# Antibody Fv variants against a Gemmatimonadaceae Rieske protein

A loop arginine, adjacent to a histidine and a glutamine, marked the binding site on this Rieske (2Fe-2S) protein from Gemmatimonadaceae. Both the structures and the effects on binding reported here came from computation rather than experiment.

Target sequence: MHRATRRADGTAKYPIPAVDGATIDADNEVILVRTGGKVMAFALSCPHQRAMLKIKGGDTAFLCPKHKSEYRIDGEYIRGRATRSMDRRAITKDGRELVVDVDSVIQSDEDAAGWAAASVSV

Starting Fv: VH: EVQLVESGGGLVQPGGSLRLSCAASGFTISYDTMHWVRQAPGKGLEWVASIDLYDDDTSYADSVKGRFTISADTSKNTAYLQMNSLRAEDTAVYYCAREETYSGLGRRVKEEGLDYWGQGTLVTVSS VL: DIQMTQSPSSLSASVGDRVTITCRASQSIYRRLAWYQQKPGKAPKLLIYSAYNLQSGVPSRFSGSRSGTDFTLTISSLQPEDFATYYCQQLLSDPLTFGQGTKVEIK

Co-folded model of the target and the binder:
């Protein structure tokens, strides 16, 4: 995935990923995921203590290195010390590009409907 | 309105102990990280310790490890710094500060910064 | 430990000047940097969080930017109330180190 430049309005633009999977733009603290015909953006920080999440192979897509919280490719909590799923960032589609608000946080325990809707179809 | 009020500073001899308190109002500390930051007279800011109240995870600057203990009592909405084996170089104004790690529905969450500070309490370590 | 090297250590400027203060991290800290203002006898005040973002209630003449491990606080038009000492702080990993500070004096 291409690294994106943070814009003055607090957004970053990404090309639509060509294949399913996850990529990290650590400079903007974004995890960009394509799965199931959708693209989602997640905060890089673990909901538990803001440790930077790592991409893991196998059935667990994301791992918090500090307290070993585990998450699925769609950000859903599996197990660990966290009390919620991975935080999503607001994402829209602008032509052939994705626009992510890199400062936004949508929390699954505060806004379950907004969290589930924070995706774009591709 | 968020407020943090430090207390417990004073004059103490080398080798002595003090316990600082940081009473919080206007928010509940249960889901935040609380910090102690000190400033020696005429000097810059030095981070001392933090406690993440989500799971009581603590961290310390090397200069205070083994001598200082950060803790909190969520029922009193108060954080503490127990300072033992005090040295002259611990003389400083001690600030408590908040790092917000959880916020309400759909709002932007601050990710990097100590957004509220107390007014500080002076600790003087002198013979 | 991550060292934060702040420059200059002091400066004098006139009202209306553009002022820049820099911090350099000894390693990558991504955007995990804050800027603070401290006036004499007062507690520090958060100006900028996440390298870029203006804290609520802070005048828009303040801004933050980043180029790699170099971070800049800019005051676009210095005002008399901006006389203060400014600090950066990295928030990537413990210990959460501050820069040494920059004292800004108004001519």
């Amino acid at each position: 995935m291409h690294r994106a430049t943070r814009r003055a309005d607090g957004t970053a633009k990404y090309p639509i990923p060509a294949v399913d999977g996850a990529t990290i733009d650590a400079d903007n603290e974004v995890i960009l995921v394509r799965t199931g015909g959708k693209v989602m953006a997640f905060a890089l920080s673990c909901p538990h203590q803001r440790a930077m999440l790592k991409i893991k192979g196998g059935d667990t897509a994301f791992l918090c290195p500090k307290h070993k919280s585990e998450y699925r490719i769609d950000g859903e909590y599996i197990r660990g010390r966290a009390t919620r799923s991975m935080d999503r960032r607001a994402i829209t589609k602008d032509g052939r590009e994705l626009v992510v608000d890199v400062d936004s946080v949508i929390q699954s325990d505060e806004d379950a409907a907004g969290w589930a809707a924070a995706s774009v179809s591709v | 309105e968020v407020q943090l009020v430090e207390s417990g500073g004073g004059l103490v001899q080398p080798g002595g102990s003090l316990r600082l308190s940081c009473a919080a109002s206007g928010f509940t500390i249960s889901y935040d990280t609380m910090h102690w930051v000190r400033q020696a007279p005429g000097k810059g800011l030095e981070w001392v310790a933090s406690i993440d109240l989500y799971d009581d995870d603590t961290s310390y600057a090397d200069s205070v490890k083994g001598r200082f203990t950060i803790s909190a009592d969520t029922s009193k909405n108060t954080a503490y710094l127990q300072m033992n084996s005090l040295r002259a170089e611990d003389t400083a104004v001690y600030y408590c500060a908040r790092e917000e790690t959880y916020s309400g529905l759909g709002r932007r969450v601050k990710e990097e910064g100590l957004d509220y500070w107390g007014q500080g309490t002076l600790v003087t370590v002198s013979s | 430990d991550i060292q934060m090297t702040q420059s200059p250590s002091s400066l004098s400027a006139s009202v209306g000047d553009r002022v820049t203060i820099t911090c350099r991290a000894s390693q990558s800290i991504y955007r995990r940097l804050a800027w603070y203002q401290q006036k004499p006898g007062k507690a520090p005040k958060l100006l900028i969080y996440s390298a870029y973002n203006l804290q609520s209630g802070v005048p828009s003449r303040f801004s933050g930017s980043r180029s790699g491990t170099d971070f800049t606080l800019t005051i676009s038009s210095l005002q008399p109330e901006d006389f203060a000492t400014y600090y950066c702080q990295q928030l990537l990993s413990d210990p959460l180190t501050f820069g040494q500070g920059t004292k800004v004096e108004i001519k």

Residues were numbered sequentially along each chain, with antibody positions labelled heavy or light. In the starting model, that arginine, target R50, formed salt bridges with heavy E99 and E112. Heavy CDR-H2 met target H48 and Q49, while light CDR-L1 reached target A26, E29 and M52. Each variant was built from the current lead and compared with it.

## Heavy G106->S

Heavy G106->S gave a predicted gain and became the current lead. Glycine and serine both only grazed target V105, so the contacts did not explain the result. Serine may have restricted the flexibility of CDR-H3.

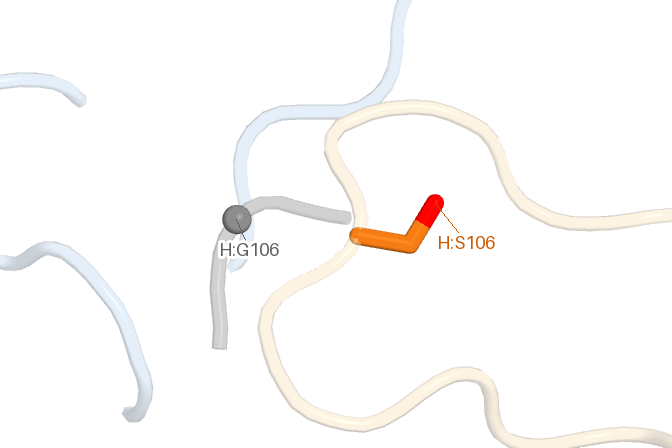
Heavy G106->S, with the old binder overlaid on the new pose and no target residue in range; close-ups show old side chains gray, new ones orange and target residues blue. The close-ups each come from a single predicted structure, whose polar contacts are dashed; only those that persist from model to model count as bonds in the text.

## Light N53->F

Light N53->F ranked far lower. The CDR-L2 asparagine had hydrogen-bonded to target D103, which phenylalanine's ring cannot do. The variant could not be placed reliably, leaving that explanation tentative.

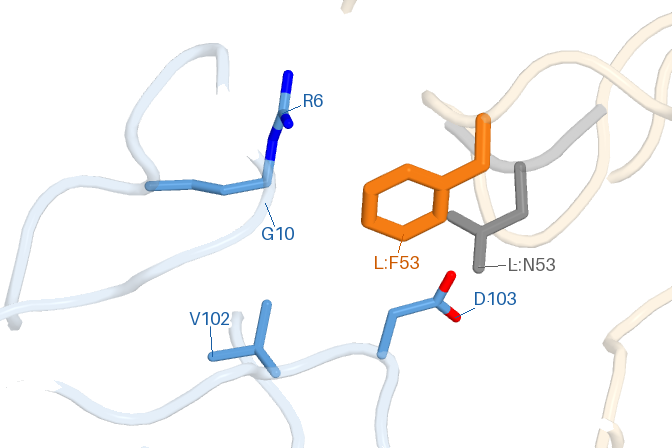
Light N53->F with target R6, G10, V102 and D103.

## Heavy Y31->D

Heavy Y31->D left predicted affinity about the same and was not kept. Neither residue at this CDR-H1 position made lasting contact with the target, consistent with its tolerance of a different size and charge.

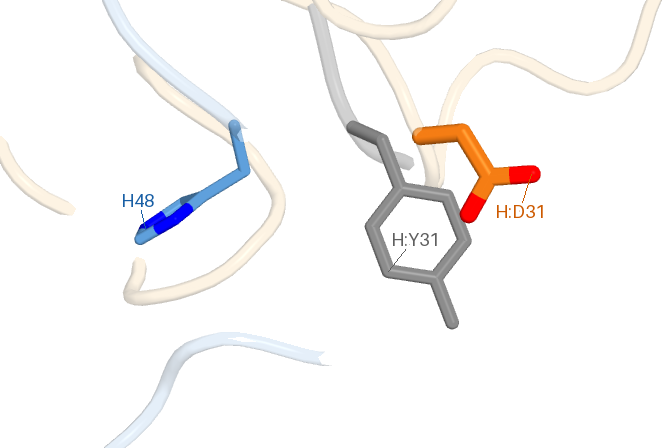
Heavy Y31->D with target H48.

## Heavy D52->N, R108->N and E111->Y

Together, heavy D52->N, R108->N and E111->Y were predicted to destabilize the complex. Heavy D52 had hydrogen-bonded to target Q49 and paired with K66, whereas asparagine only brushed H48 and Q49. Heavy N108 lost arginine's salt bridge to target D101 and its contact with D103. Heavy Y111 rested against target R50, replacing a glutamate close to the like-charged target E29. The lost salt bridges may have outweighed that relief, but no single change could be blamed.

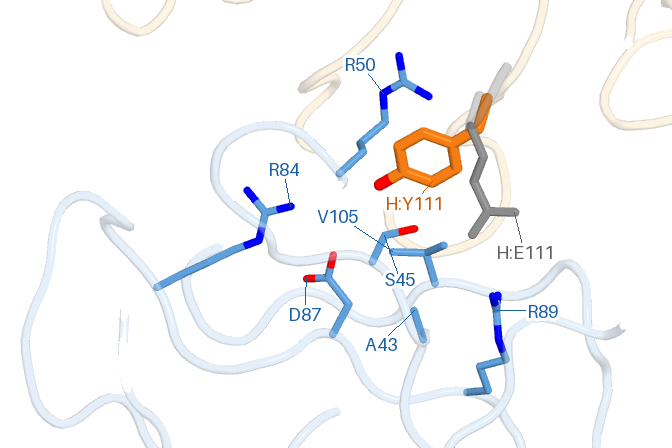
Heavy E111->Y amid target residues including R50, R89 and V105.

## Light L96->F

Predicted affinity was lower with light L96->F. The CDR-L3 leucine had lain against target R50, and phenylalanine did not maintain that contact, although light R66 gained one with target D27. The larger, rigid ring probably fitted less well beside the arginine.

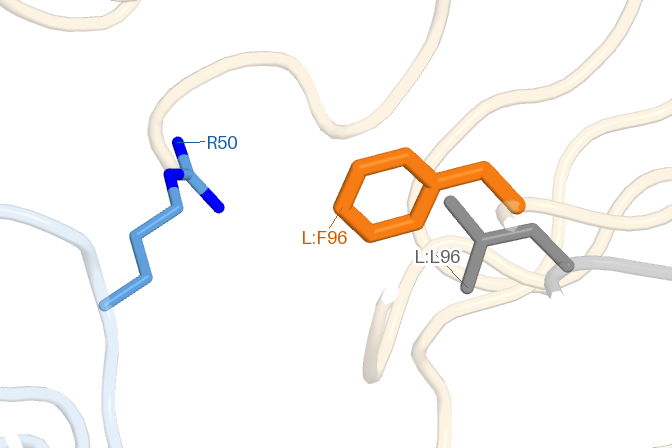
Light L96->F with target R50.

## Heavy T101->I, heavy L105->K and light R32->Y

Combining heavy T101->I, heavy L105->K and light R32->Y produced a large predicted loss, with no dependable binding geometry. Heavy T101 had hydrogen-bonded to the target H48 backbone and contacted Q49, while heavy L105 had only skimmed target E110. Light R32 had formed a salt bridge with target E29, hydrogen-bonded to S45 and the R50 backbone, and lain against M52. Disruption of that network was a plausible cause, though not isolated here.

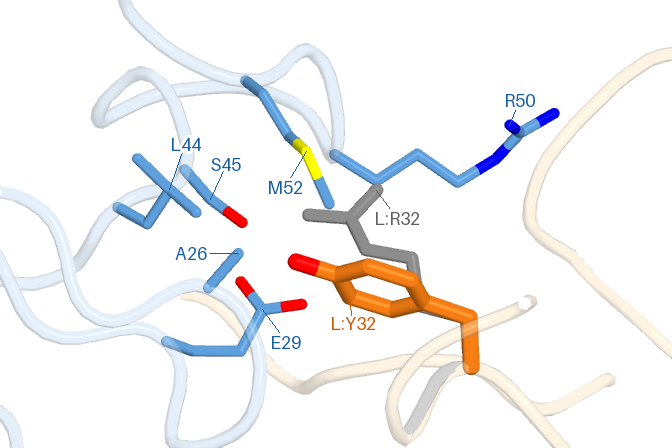
Light R32->Y, overlaid on the earlier design's pose, with target residues including E29, S45, R50 and M52.

## Heavy D52->E

Heavy D52->E was essentially neutral in the predictions and was not adopted. Glutamate retained the hydrogen bond to target Q49 and the salt bridge to K66, and added packing against Q49. With the charge preserved, the position apparently accommodated a longer side chain.

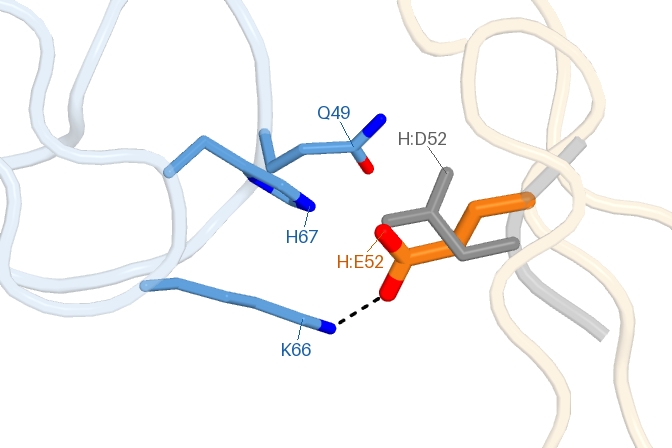
Heavy D52->E with target Q49, K66 and H67.

## Light R32->F

Light R32->F was predicted to destabilize the complex severely, and its placement was uncertain. Phenylalanine could supply neither the charge that paired with target E29 nor the hydrogen bonds to S45 and the R50 backbone. Together with the tyrosine-containing variant, this suggested that an aromatic ring could not replace arginine's polar network.

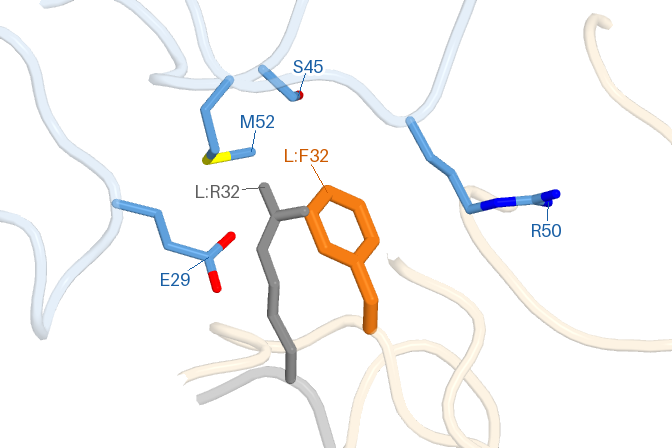
Light R32->F with target E29, S45, R50 and M52.

## Heavy R108->K, heavy E112->F and light N53->F

The variant carrying heavy R108->K, heavy E112->F and light N53->F ranked higher and became the current lead. Heavy K108 formed a salt bridge with target D103, replacing arginine's bridge to D101. Heavy F112 lay against target E29 and R50, where glutamate had placed a like charge near E29. Light F53 contacted target D103 without asparagine's hydrogen bond.

Elsewhere, heavy T101 gained a backbone hydrogen bond to target Q107, and heavy Y102 gained contacts with D109 and E110 while leaving H48. Light R31 lost both its salt bridge to target D103 and its unfavorable proximity to R6.

No change could be credited individually. Light N53->F alone had ranked far lower, so its effect apparently depended on context, perhaps because lysine now supplied a polar partner for target D103.

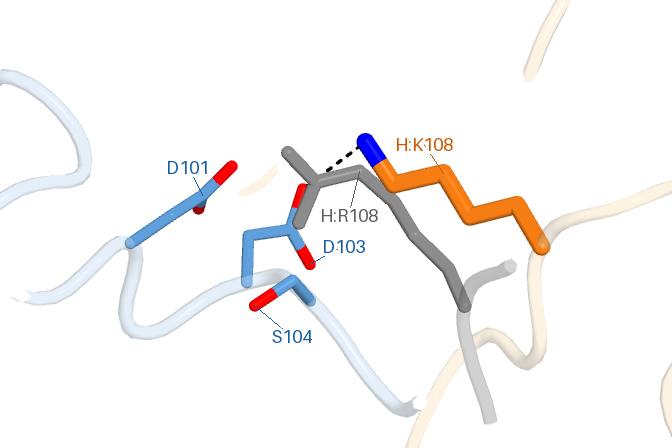
Heavy R108->K with target D101, D103 and S104.

## Heavy E100->P, Y102->G and V109->P

A predicted loss followed heavy E100->P, Y102->G and V109->P. Heavy position 100 stayed clear of the target. Heavy G102 lost tyrosine's contacts with target D109 and E110 and only grazed R84 and Q107, while heavy P109 met target D103 instead of V105.

The binder shifted, and heavy T101 and S103 lost their hydrogen bonds to target Q107. New bonds from heavy G104 to target Q107 and heavy D52 to target H67 apparently did not compensate.

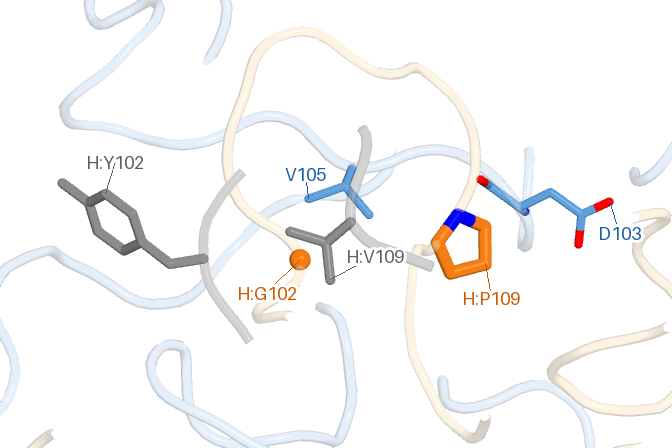
Heavy Y102->G and V109->P with target D103 and V105, the old binder overlaid on the new pose.

## Heavy E111->P

Predicted affinity was much lower with heavy E111->P. In the current lead, this glutamate paired with target R89 and lay against V105, and proline did neither. The binder moved, losing the contacts of heavy T101 with target Q107 and heavy Y102 with target D109 and E110. Both the missing charge and proline's constrained backbone could have contributed.

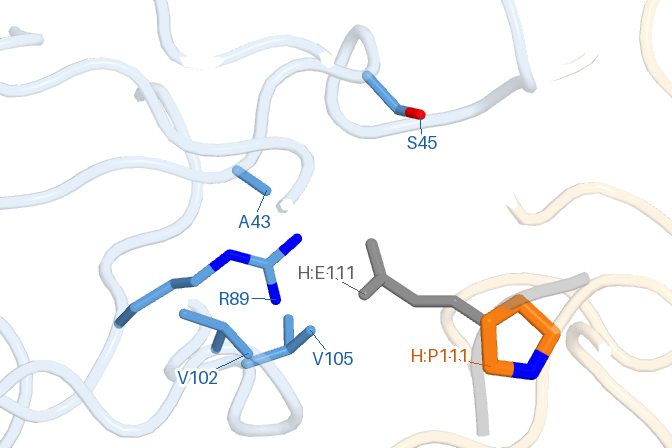
Heavy E111->P with target residues including R89 and V105.

## Heavy E111->I

Heavy E111->I ranked far below the current lead. Isoleucine kept neither the salt bridge to target R89 nor the contact with V105. Heavy R107 gained a backbone hydrogen bond to target V105, but heavy T101 and S103 lost theirs to Q107. Because isoleucine lacks proline's ring constraint, the missing carboxylate was the likelier shared cause.

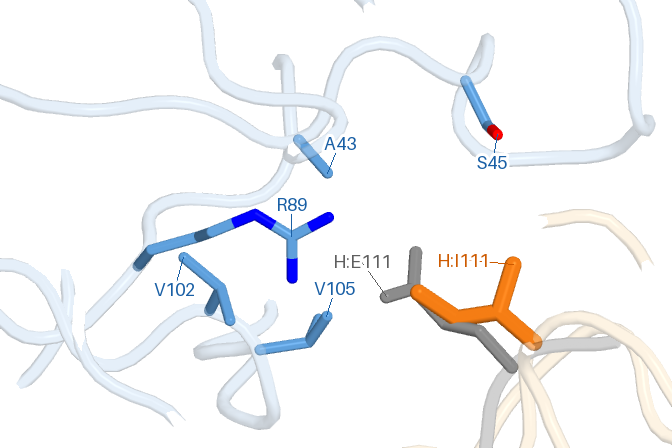
Heavy E111->I with target residues including R89 and V105.

## Heavy R107->S

Heavy R107->S made no appreciable difference to predicted affinity and was not retained. Neither residue engaged the target persistently, suggesting that this CDR-H3 charge contributed little.

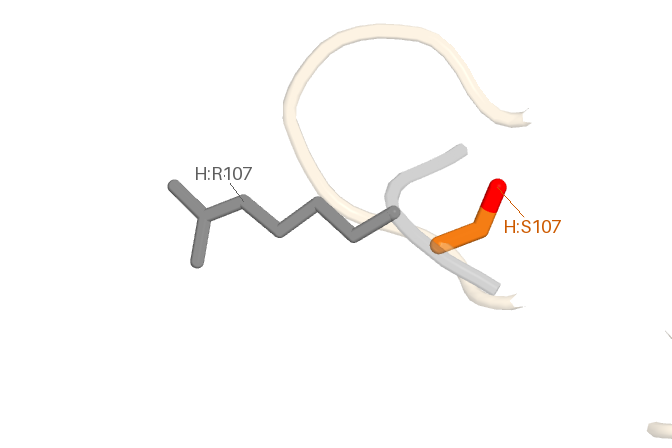
Heavy R107->S, with no target residue close enough to draw.

## Light R31->M

Light R31->M caused a large predicted loss. Arginine had contacted target E29 and hydrogen-bonded to the V102 backbone, despite lying near the like-charged R89. Methionine touched target D27, N28, E29 and V102 but lacked that hydrogen bond. Broader packing, including new contacts from light F53 to target G10 and V102, seemed a poor substitute for a positive donor beside this acidic stretch.

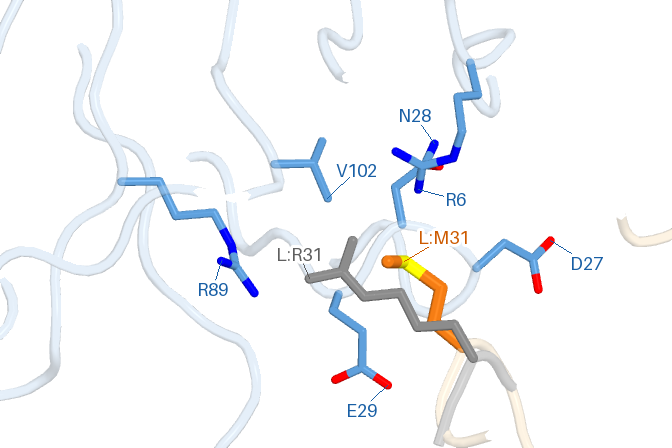
Light R31->M with target residues including D27, N28, E29 and V102.

## Heavy Y102->D, heavy E111->V and light R31->D

Heavy Y102->D, heavy E111->V and light R31->D together ranked far lower and yielded no trustworthy model of the complex. Heavy Y102 had contacted the acidic target D109 and E110, and light R31 had contacted target E29, so both aspartates risked repulsion. Valine also removed the charge that heavy E111 offered target R89. Their separate effects remained unresolved.

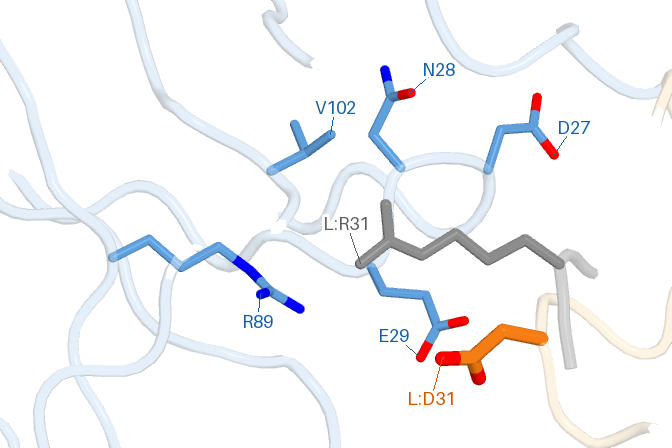
Light R31->D with target D27, N28, E29, R89 and V102.

## Heavy D55->Y, light Y52->D and light L96->Q

The combination of heavy D55->Y, light Y52->D and light L96->Q was predicted to destabilize the complex strongly, and it could not be positioned with confidence. Heavy D55 had paired with target R81 and light L96 had rested against target R50, while light Y52 had made no persistent contact. Losing the salt bridge and the nonpolar packing may both have mattered.

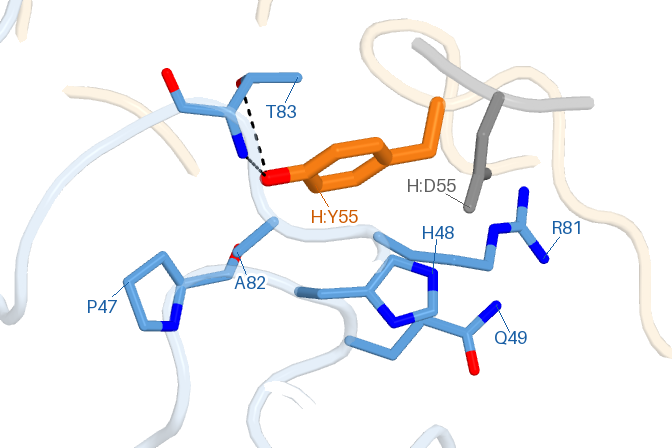
Heavy D55->Y with target residues including H48, Q49, R81 and T83.

## Heavy E100->P

On its own, heavy E100->P was predicted to stabilize the complex and became the current lead. Neither residue held a target contact, so proline may have acted indirectly by restraining CDR-H3. The earlier loss involving this change therefore probably arose from heavy Y102->G, V109->P or the combination.

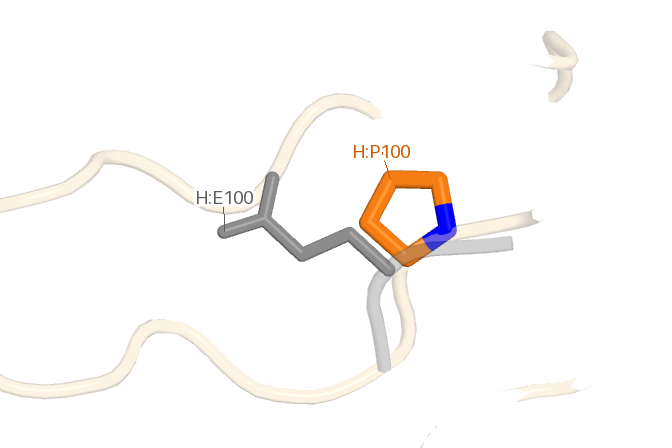
Heavy E100->P, with no target residue near enough to appear.

## The resulting design

The best design carried heavy E100->P, G106->S, R108->K and E112->F with light N53->F. It ranked far higher than the starting Fv, and its interface was predicted with confidence.

Final Fv: VH: EVQLVESGGGLVQPGGSLRLSCAASGFTISYDTMHWVRQAPGKGLEWVASIDLYDDDTSYADSVKGRFTISADTSKNTAYLQMNSLRAEDTAVYYCAREPTYSGLSRKVKEFGLDYWGQGTLVTVSS VL: DIQMTQSPSSLSASVGDRVTITCRASQSIYRRLAWYQQKPGKAPKLLIYSAYFLQSGVPSRFSGSRSGTDFTLTISSLQPEDFATYYCQQLLSDPLTFGQGTKVEIK

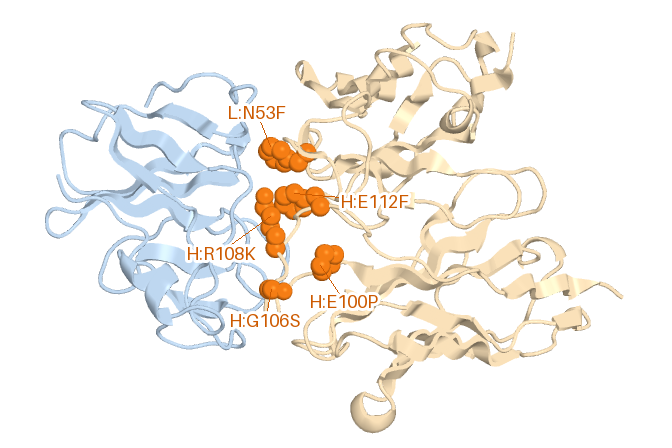
The final complex, with the target pale blue, the binder pale orange and side chains differing from the start as orange spheres.

## What the target wanted from a binder

The predictions favored positive hydrogen-bond donors at light R31 and R32, beside target E29, and an acid at heavy E111, opposite target R89. Around target R50, the preferred design combined the charge of heavy E99 with nonpolar packing from light L96 and heavy F112. Heavy K108 and light F53 flanked target D103, but they and heavy F112 were supported only as a set.

Heavy Y102 supplied a ring and hydroxyl to target D109 and E110, while heavy T101 and S103 hydrogen-bonded to target Q107. Either acid suited heavy position 52. Proline at heavy 100 and serine at heavy 106 were favored despite little or no direct contact.

The predictions argued against aromatic rings at light 32 or 96, methionine at light 31, uncharged residues at heavy 111, and light N53->F in isolation.